The target is a HEPN domain-containing protein from Chloroflexota.

Target sequence: MALGWLAKAESDLSAADRVLQGEGPYDTAFFHAQQAIEKALKTLLALHSQPIPRTHDLDELQRQVLAVHPLPNLASMDLAETTDYAVQIRYDIEFWPEKEIPEEAYSLAKRIMNIIRDTLAI

Starting binder sequence: MKVSLEAVYRRKDGIEVSIVLRGRRRKFKGREFLAINVYIIAGESALALQFRSEDKIPIEDVLERVKSLTPEDRKEAEKKIREFFKELQ

Folding the sequences together gives this model.
């Protein structure tokens, strides 16, 4: 199960990267980047045999991961703003994020992917 | 509005204790509130809490978690934690 979530997180990250290489718009890059974060956090929950919640709230997923996988470098990642944009991208048809928003989400996703790699010793 | 505290202190037994407090404004059902995240990590142990400023904030529960620090770090941590919660008001 964990490796399945990881593969899907990598797929979303790749999609976000491809859109970021272009001239925009960047709403779909943000969508895929925040999906990569969500699936990466779910990967960590699965590695610790935790139930996988059906939430899109990255702030809540971070809390659940930290409760079973305490890492200062994960705690220092502020996912609350990305969580707010993830809600906005889904429900606000007038929201067209500037490139910096999905670039930050992409960077956060890569940092969590590195944590997963370290946890798996690969 | 965002207010944060991120610090590393030392427990009496030498273990490093990472403290991450974040407060930020959120909106739910048209109402704004200040969300507070508390992460206190010592080795394999963690306190991981979320609450809202509209609720009664249990600052004393957070302060309880720093009583095991060295006397010098406890004094500094308590000061910083109190400053964090004061800025949220």
């Amino acid at each position: 199960m964990a490796l399945g979530w990881l593969a899907k997180a990598e797929s979303d990250l790749s999609a976000a990267d491809r859109v970021l290489q272009g001239e925009g718009p960047y709403d779909t890059a943000f969508f895929h980047a925040q999906q990569a974060i969500e699936k990466a956090l779910k990967t960590l929950l699965a590695l610790h045999s935790q139930p996988i919640p059906r939430t899109h709230d990255l702030d809540e997923l971070q809390r659940q991961v930290l409760a079973v996988h305490p890492l200062p470098n994960l705690a220092s990642m502020d996912l609350a703003e990305t969580t707010d944009y993830a809600v906005q991208i889904r429900y606000d048809i007038e929201f067209w994020p500037e490139k910096e928003i999905p670039e930050e989400a992409y960077s956060l996703a890569k940092r969590i992917m590195n944590i997963i790699r370290d946890t798996l010793a690969i | 509005m965002k207010v944060s505290l991120e610090a590393v202190y030392r427990r009496k037994d030498g273990i490093e204790v990472s403290i991450v407090l974040r407060g930020r404004r959120r909106k739910f059902k048209g109402r704004e509130f200040l969300a507070i995240n508390v992460y206190i990590i010592a080795g394999e142990s963690a306190l991981a809490l979320q609450f809202r400023s509209e609720d009664k904030i249990p600052i004393e529960d957070v302060l309880e978690r720093v009583k095991s620090l060295t006397p010098e770090d406890r004094k500094e941590a308590e000061k910083k934690i109190r400053e964090f919660f004061k800025e949220l008001q």

All structures and binding effects described here were predicted by computation, and none was measured.

## Variant 1

When Glu6→Lys + Tyr39→Arg was introduced into the starting binder, predicted binding was greatly weakened. Binder Glu6, on strand 1, had rested against target Ser76, while Tyr39, on strand 3, had packed against target Arg63, Leu66 and Ala75. The variant had no reliable pose. Arginine may suit that partly nonpolar, partly positive patch poorly, but neither replacement could be blamed individually.

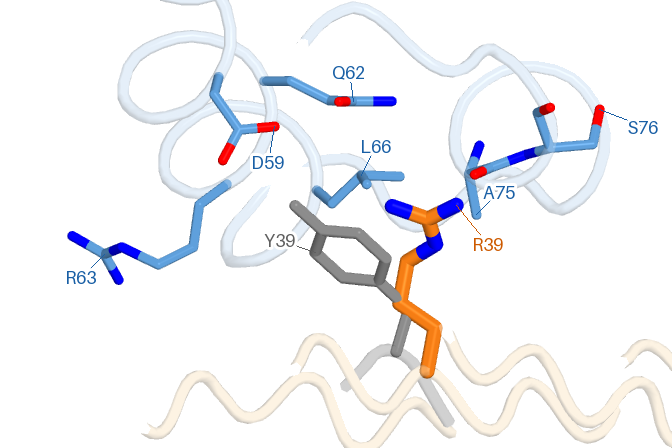
Tyr39→Arg superposed near target Arg63, Leu66 and Ala75, with the old side chain gray, the new one orange and target residues blue. Throughout, dashed lines are the polar contacts of just the one model drawn; the text follows the consensus of the predictions, so the two can differ.

## Variant 2

Carrying Ser18→Arg + Gln50→Met, the binder was predicted to bind far worse than the current lead, still the starting design. Ser18, on strand 2, had touched target Pro72. Gln50, on strand 4, had hydrogen-bonded to target Asp59 and lain against Arg63. No convincing complex emerged, perhaps because arginine crowded the proline or because methionine lacks glutamine's hydrogen-bond donor.

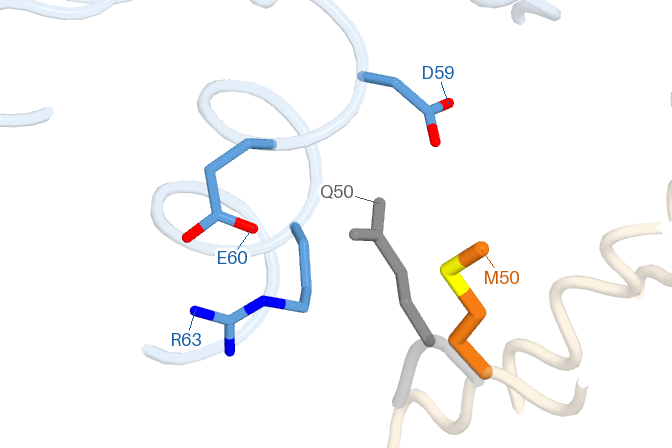
Gln50→Met superposed near target Asp59, Glu60 and Arg63.

## Variant 3

Following Glu6→Asp + Arg26→Glu, predicted binding was reduced. The shorter Asp6 only grazed target Ser76. Binder Arg26, on strand 2, had formed salt bridges with target Asp57 and Asp84, whereas glutamate found no lasting partner. Binder Arg22 also traded its hydrogen bonds to the target's Ala75 and Met77 backbone for one to Ser76, and stopped packing against Asp78. Losing charge pairs without gaining others plausibly contributed.

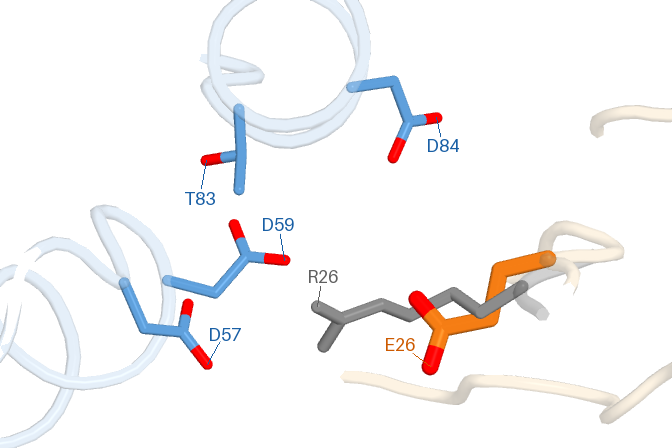
Arg26→Glu near target Asp57, Asp59 and Asp84.

## Variant 4

When Tyr9→Phe was put into the binder, predicted affinity held. Neither ring at this strand 1 position made steady contact with the target, so the hydroxyl appeared dispensable. The current lead was kept.

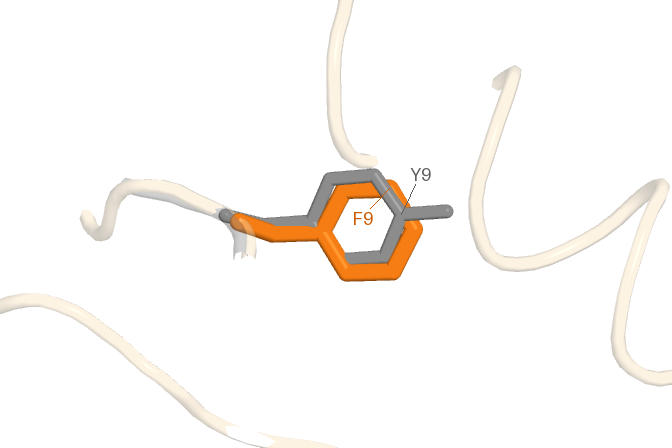
Tyr9→Phe, with no target residue near enough to draw.

## Variant 5

When Arg26→Tyr was introduced, modelled binding was sharply weakened, and no dependable pose remained. Tyrosine could not reproduce arginine's salt bridges to target Asp57 and Asp84. Glutamate had also lacked them yet retained a pose, so the bulky ring may have been an additional problem.

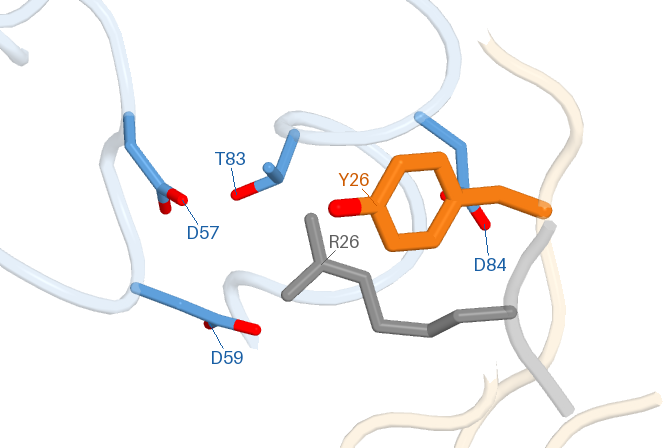
Arg26→Tyr near target Asp57, Asp59 and Asp84.

## Variant 6

Carrying Glu6→Asn, the binder was expected to bind like the current lead, which stayed in place. Asparagine only brushed target Ser76. Elsewhere, binder Arg22 gained a hydrogen bond to target Gln62, and binder Gln50 stopped packing against target Arg63. Position 6 apparently needed neither a negative charge nor close contact.

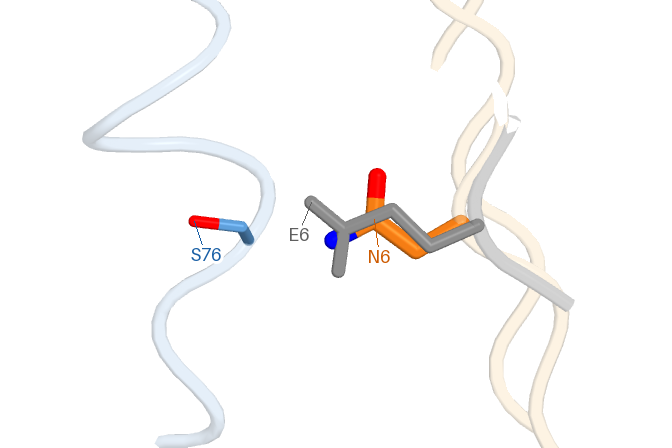
Glu6→Asn beside target Ser76.

## Variant 7

Following Asn37→Arg + Gln50→Leu, computed binding was greatly reduced, with no credible pose. Binder Asn37, on strand 3, and Gln50 had each hydrogen-bonded to target Asp59. Leucine cannot do this, and arginine, despite its complementary charge, may have been too long for asparagine's place. Their separate effects were unresolved.

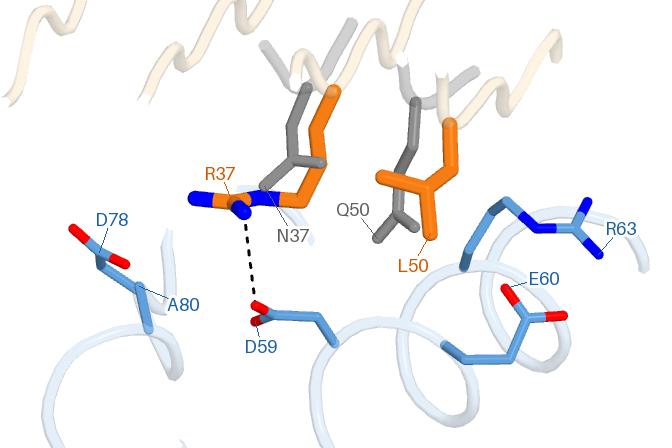
Asn37→Arg + Gln50→Leu near target Asp59, Glu60 and Arg63.

## Variant 8

When Arg26→Glu + Leu49→Glu was put into the binder, predicted affinity was about the same, and the current lead remained. Glu26 again lost the links to target Asp57 and Asp84, while position 49, on strand 4, only skimmed target Arg63 before and after. However, binder Arg52 now paired with target Asp57, Lys2 with target Glu81, and Arg22 hydrogen-bonded to target Gln62. These gains may have offset the loss of Arg26 and of Gln50's packing against target Arg63.

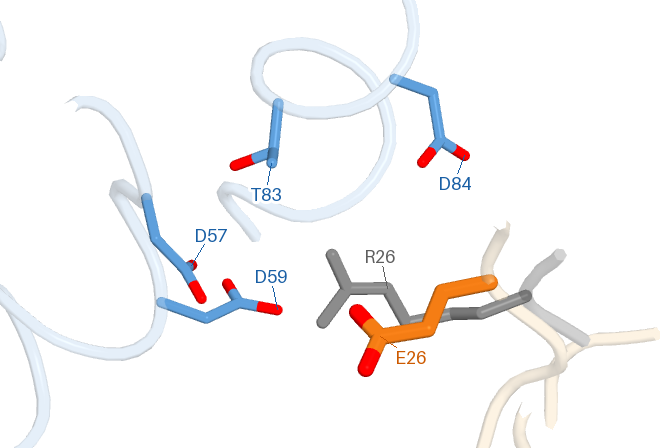
Arg26→Glu near target Asp57, Thr83 and Asp84.

## Variant 9

When Gln50→Lys was introduced, predicted binding was essentially unchanged, so lysine was not retained. It replaced glutamine's contacts with salt bridges to target Asp57, Asp59 and Glu60, and the backbone of binder Ala48 gained a hydrogen bond to target Arg63. Meanwhile, binder Arg26 lost target Asp57, and Ile41 lost target Leu71. Lysine suited this acidic patch, but seemingly redistributed interactions without net benefit.

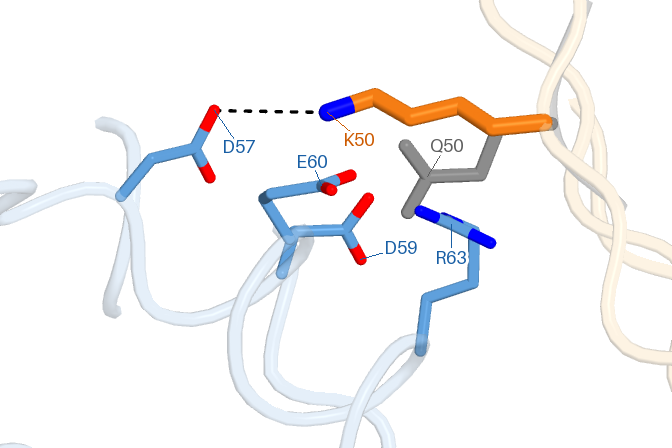
Gln50→Lys near target Asp57, Asp59, Glu60 and Arg63.

## Variant 10

Carrying Arg24→Lys + Tyr39→Ile, the binder was predicted to bind much worse than the current lead and could not be placed reliably. Arg24, on strand 2, had leaned on target Ala80. Lysine preserved its charge, whereas isoleucine removed the broad ring that had covered target Arg63, Leu66 and Ala75. That made the tyrosine a plausible suspect, though it was never replaced alone.

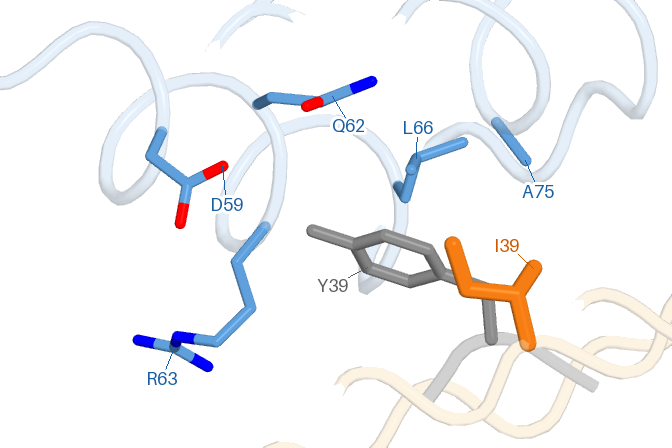
Tyr39→Ile superposed near target Arg63, Leu66 and Ala75.

## Variant 11

Following Arg26→Glu + Asn37→Leu, predicted binding dropped steeply, and the pose became uncertain. The replacements removed the groups that had bonded to target Asp57, Asp84 and Asp59. Because Glu26 had been tolerated in variant 8, placing nonpolar Leu37 beside target Asp59 may have mattered, alone or through the combination.

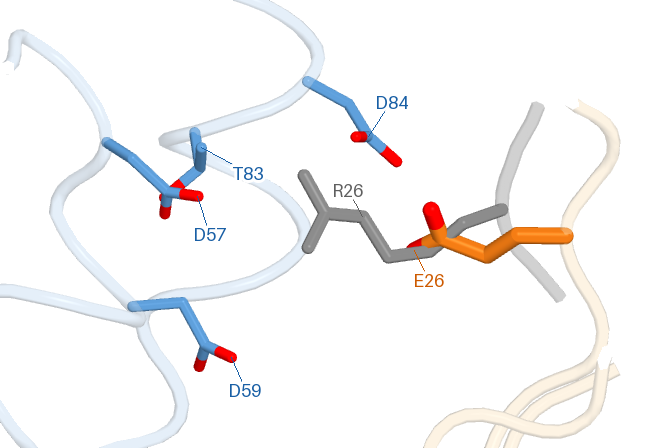
Arg26→Glu superposed near target Asp57, Asp59 and Asp84.

## Variant 12

When Glu87→Lys was put into the binder, predicted affinity rose, and this variant became the current lead. Position 87, on helix 2, made no steady target contact either way. Binder Arg22 gained a hydrogen bond to target Gln62, but that had also appeared in variants 6 and 8 without improvement. A more positive binder might suit this acidic site at long range, although the contacts did not establish a cause.

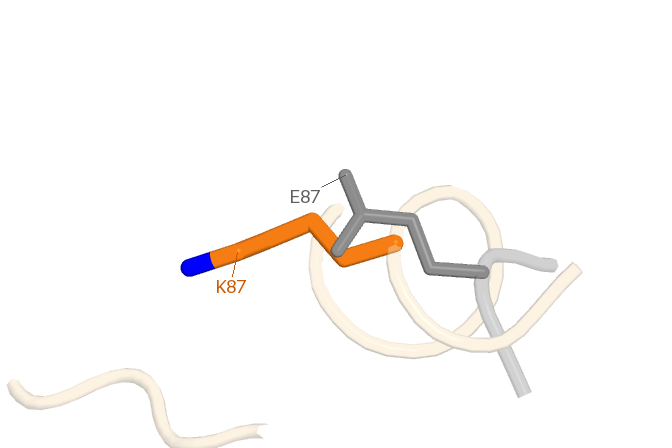
Glu87→Lys in superposed binders, with no target residue near enough to draw.

## Variant 13

When Glu6→Lys was introduced into the current lead, now containing Lys87, modelled binding was severely weakened, leaving no trustworthy pose. Glu6 had only grazed target Ser76 in this lead, so lost contact did not explain the result. Since asparagine had been tolerated, lysine's length or positive charge may have been responsible. This replacement could also have sufficed to disrupt variant 1.

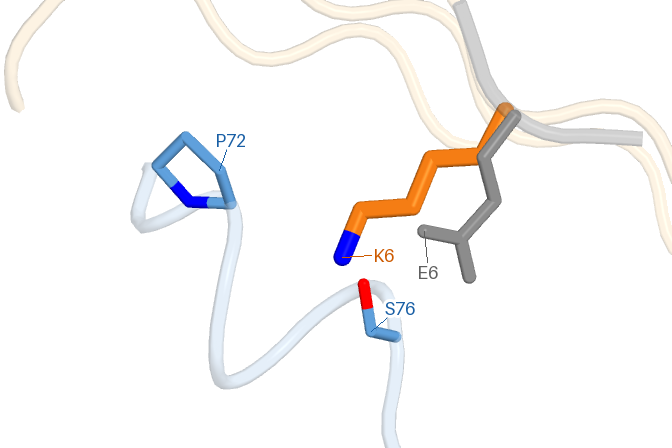
Glu6→Lys superposed near target Pro72 and Ser76.

## Variant 14

Carrying Arg24→Glu + Phe28→Tyr, the binder was expected to bind far worse than the current lead, and no clear pose was found. In that lead, Arg24 had packed against target Ala80 and Glu81 and formed a salt bridge with Asp84. Phe28, also on strand 2, had no steady contact. Repulsion between Glu24 and those acidic residues seemed the likelier cause, though it was not isolated.

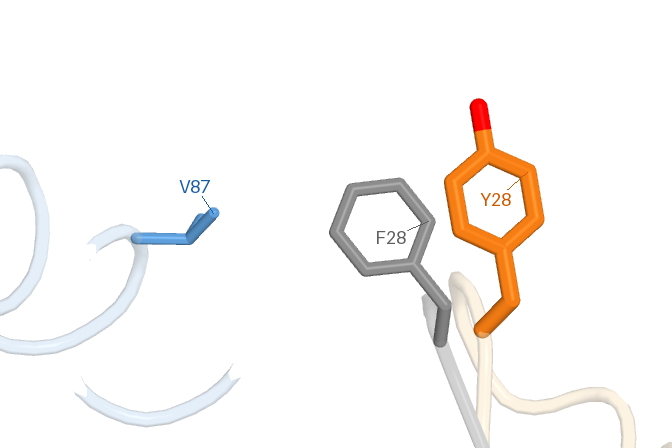
Phe28→Tyr superposed near target Val87.

## Variant 15

Following Ser4→Thr + Glu44→Ser, predicted binding was enhanced, and both replacements joined Lys87 in the current lead. Position 4, on strand 1, had no steady target contact, and loop position 44 just brushed target Pro70 before and after. The contacts therefore offered no explanation. Threonine generally favors strands, and serine removed a negative charge, but neither could be credited separately.

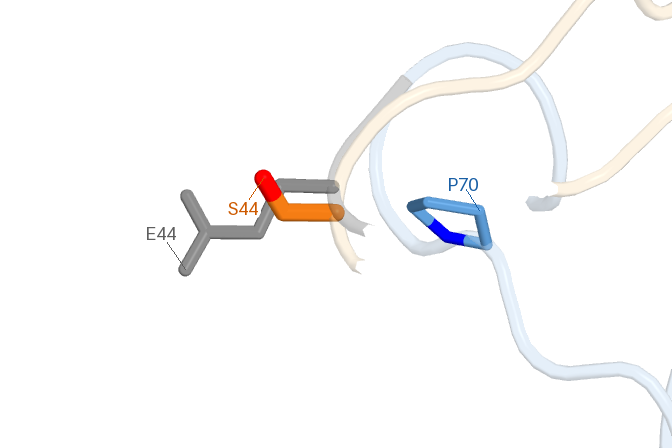
Glu44→Ser beside target Pro70.

## Variant 16

When Arg26→His was put into the binder, predicted affinity fell, and the current lead was kept. Arginine had made salt bridges with target Asp57 and Asp84 and touched Ala80. Histidine, shorter and mostly neutral, merely rested against target Asp84. A new salt bridge from binder Arg24 to target Asp59 apparently did not compensate.

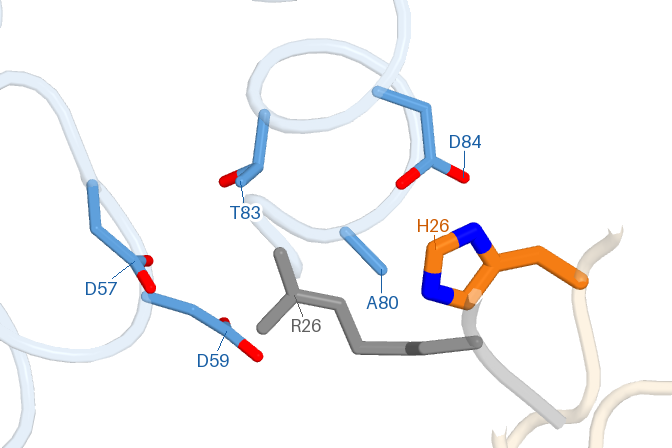
Arg26→His near target Asp57, Ala80 and Asp84.

## What the predictions favored

The best design was variant 15, carrying Ser4→Thr + Glu44→Ser + Glu87→Lys. It had a confidently modelled interface and was predicted to bind far better than the starting binder.

Final binder sequence: MKVTLEAVYRRKDGIEVSIVLRGRRRKFKGREFLAINVYIIAGSSALALQFRSEDKIPIEDVLERVKSLTPEDRKEAEKKIREFFKKLQ

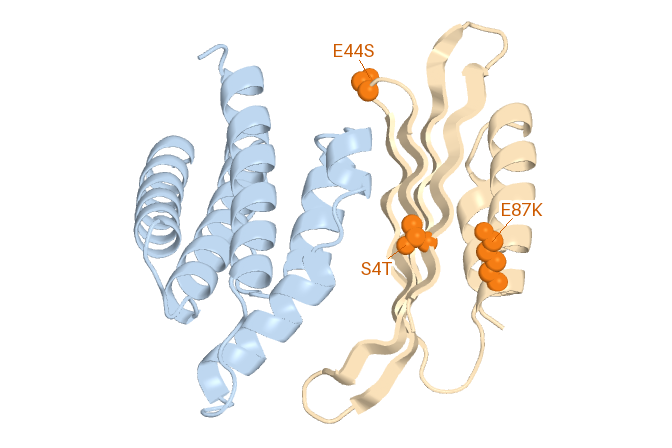
The final complex, with the target pale blue, the binder pale orange and side chains that differ from the start as orange spheres.

The predictions favored positive side chains facing the target's acidic residues. Binder Lys2 and Arg24 paired with target Asp78, Arg26 with target Asp57 and Asp84, and Arg52 with target Asp57. Binder Arg22 hydrogen-bonded to target Gln62 and the Ala75 and Met77 backbone. Target Asp59 was matched by hydrogen-bond donors, binder Asn37 and Gln50, with lysine tolerated at 50.

The less polar patch was covered by binder Tyr39, against target Arg63, Leu66 and Ala75, and Ile41, against target Pro70, Leu71 and Pro72. Binder Ser18, Val20, Ala46 and Ala48 completed this surface with small side chains.

The predictions most clearly disfavored lysine at binder position 6 and tyrosine or histidine at 26. Paired replacements also cautioned against losing Tyr39, enlarging Ser18, making position 24 acidic, or putting nonpolar residues at 37 or 50. Overall, they favored preserving the contacting side chains while adjusting peripheral positions, where the retained replacements made the binder less negative.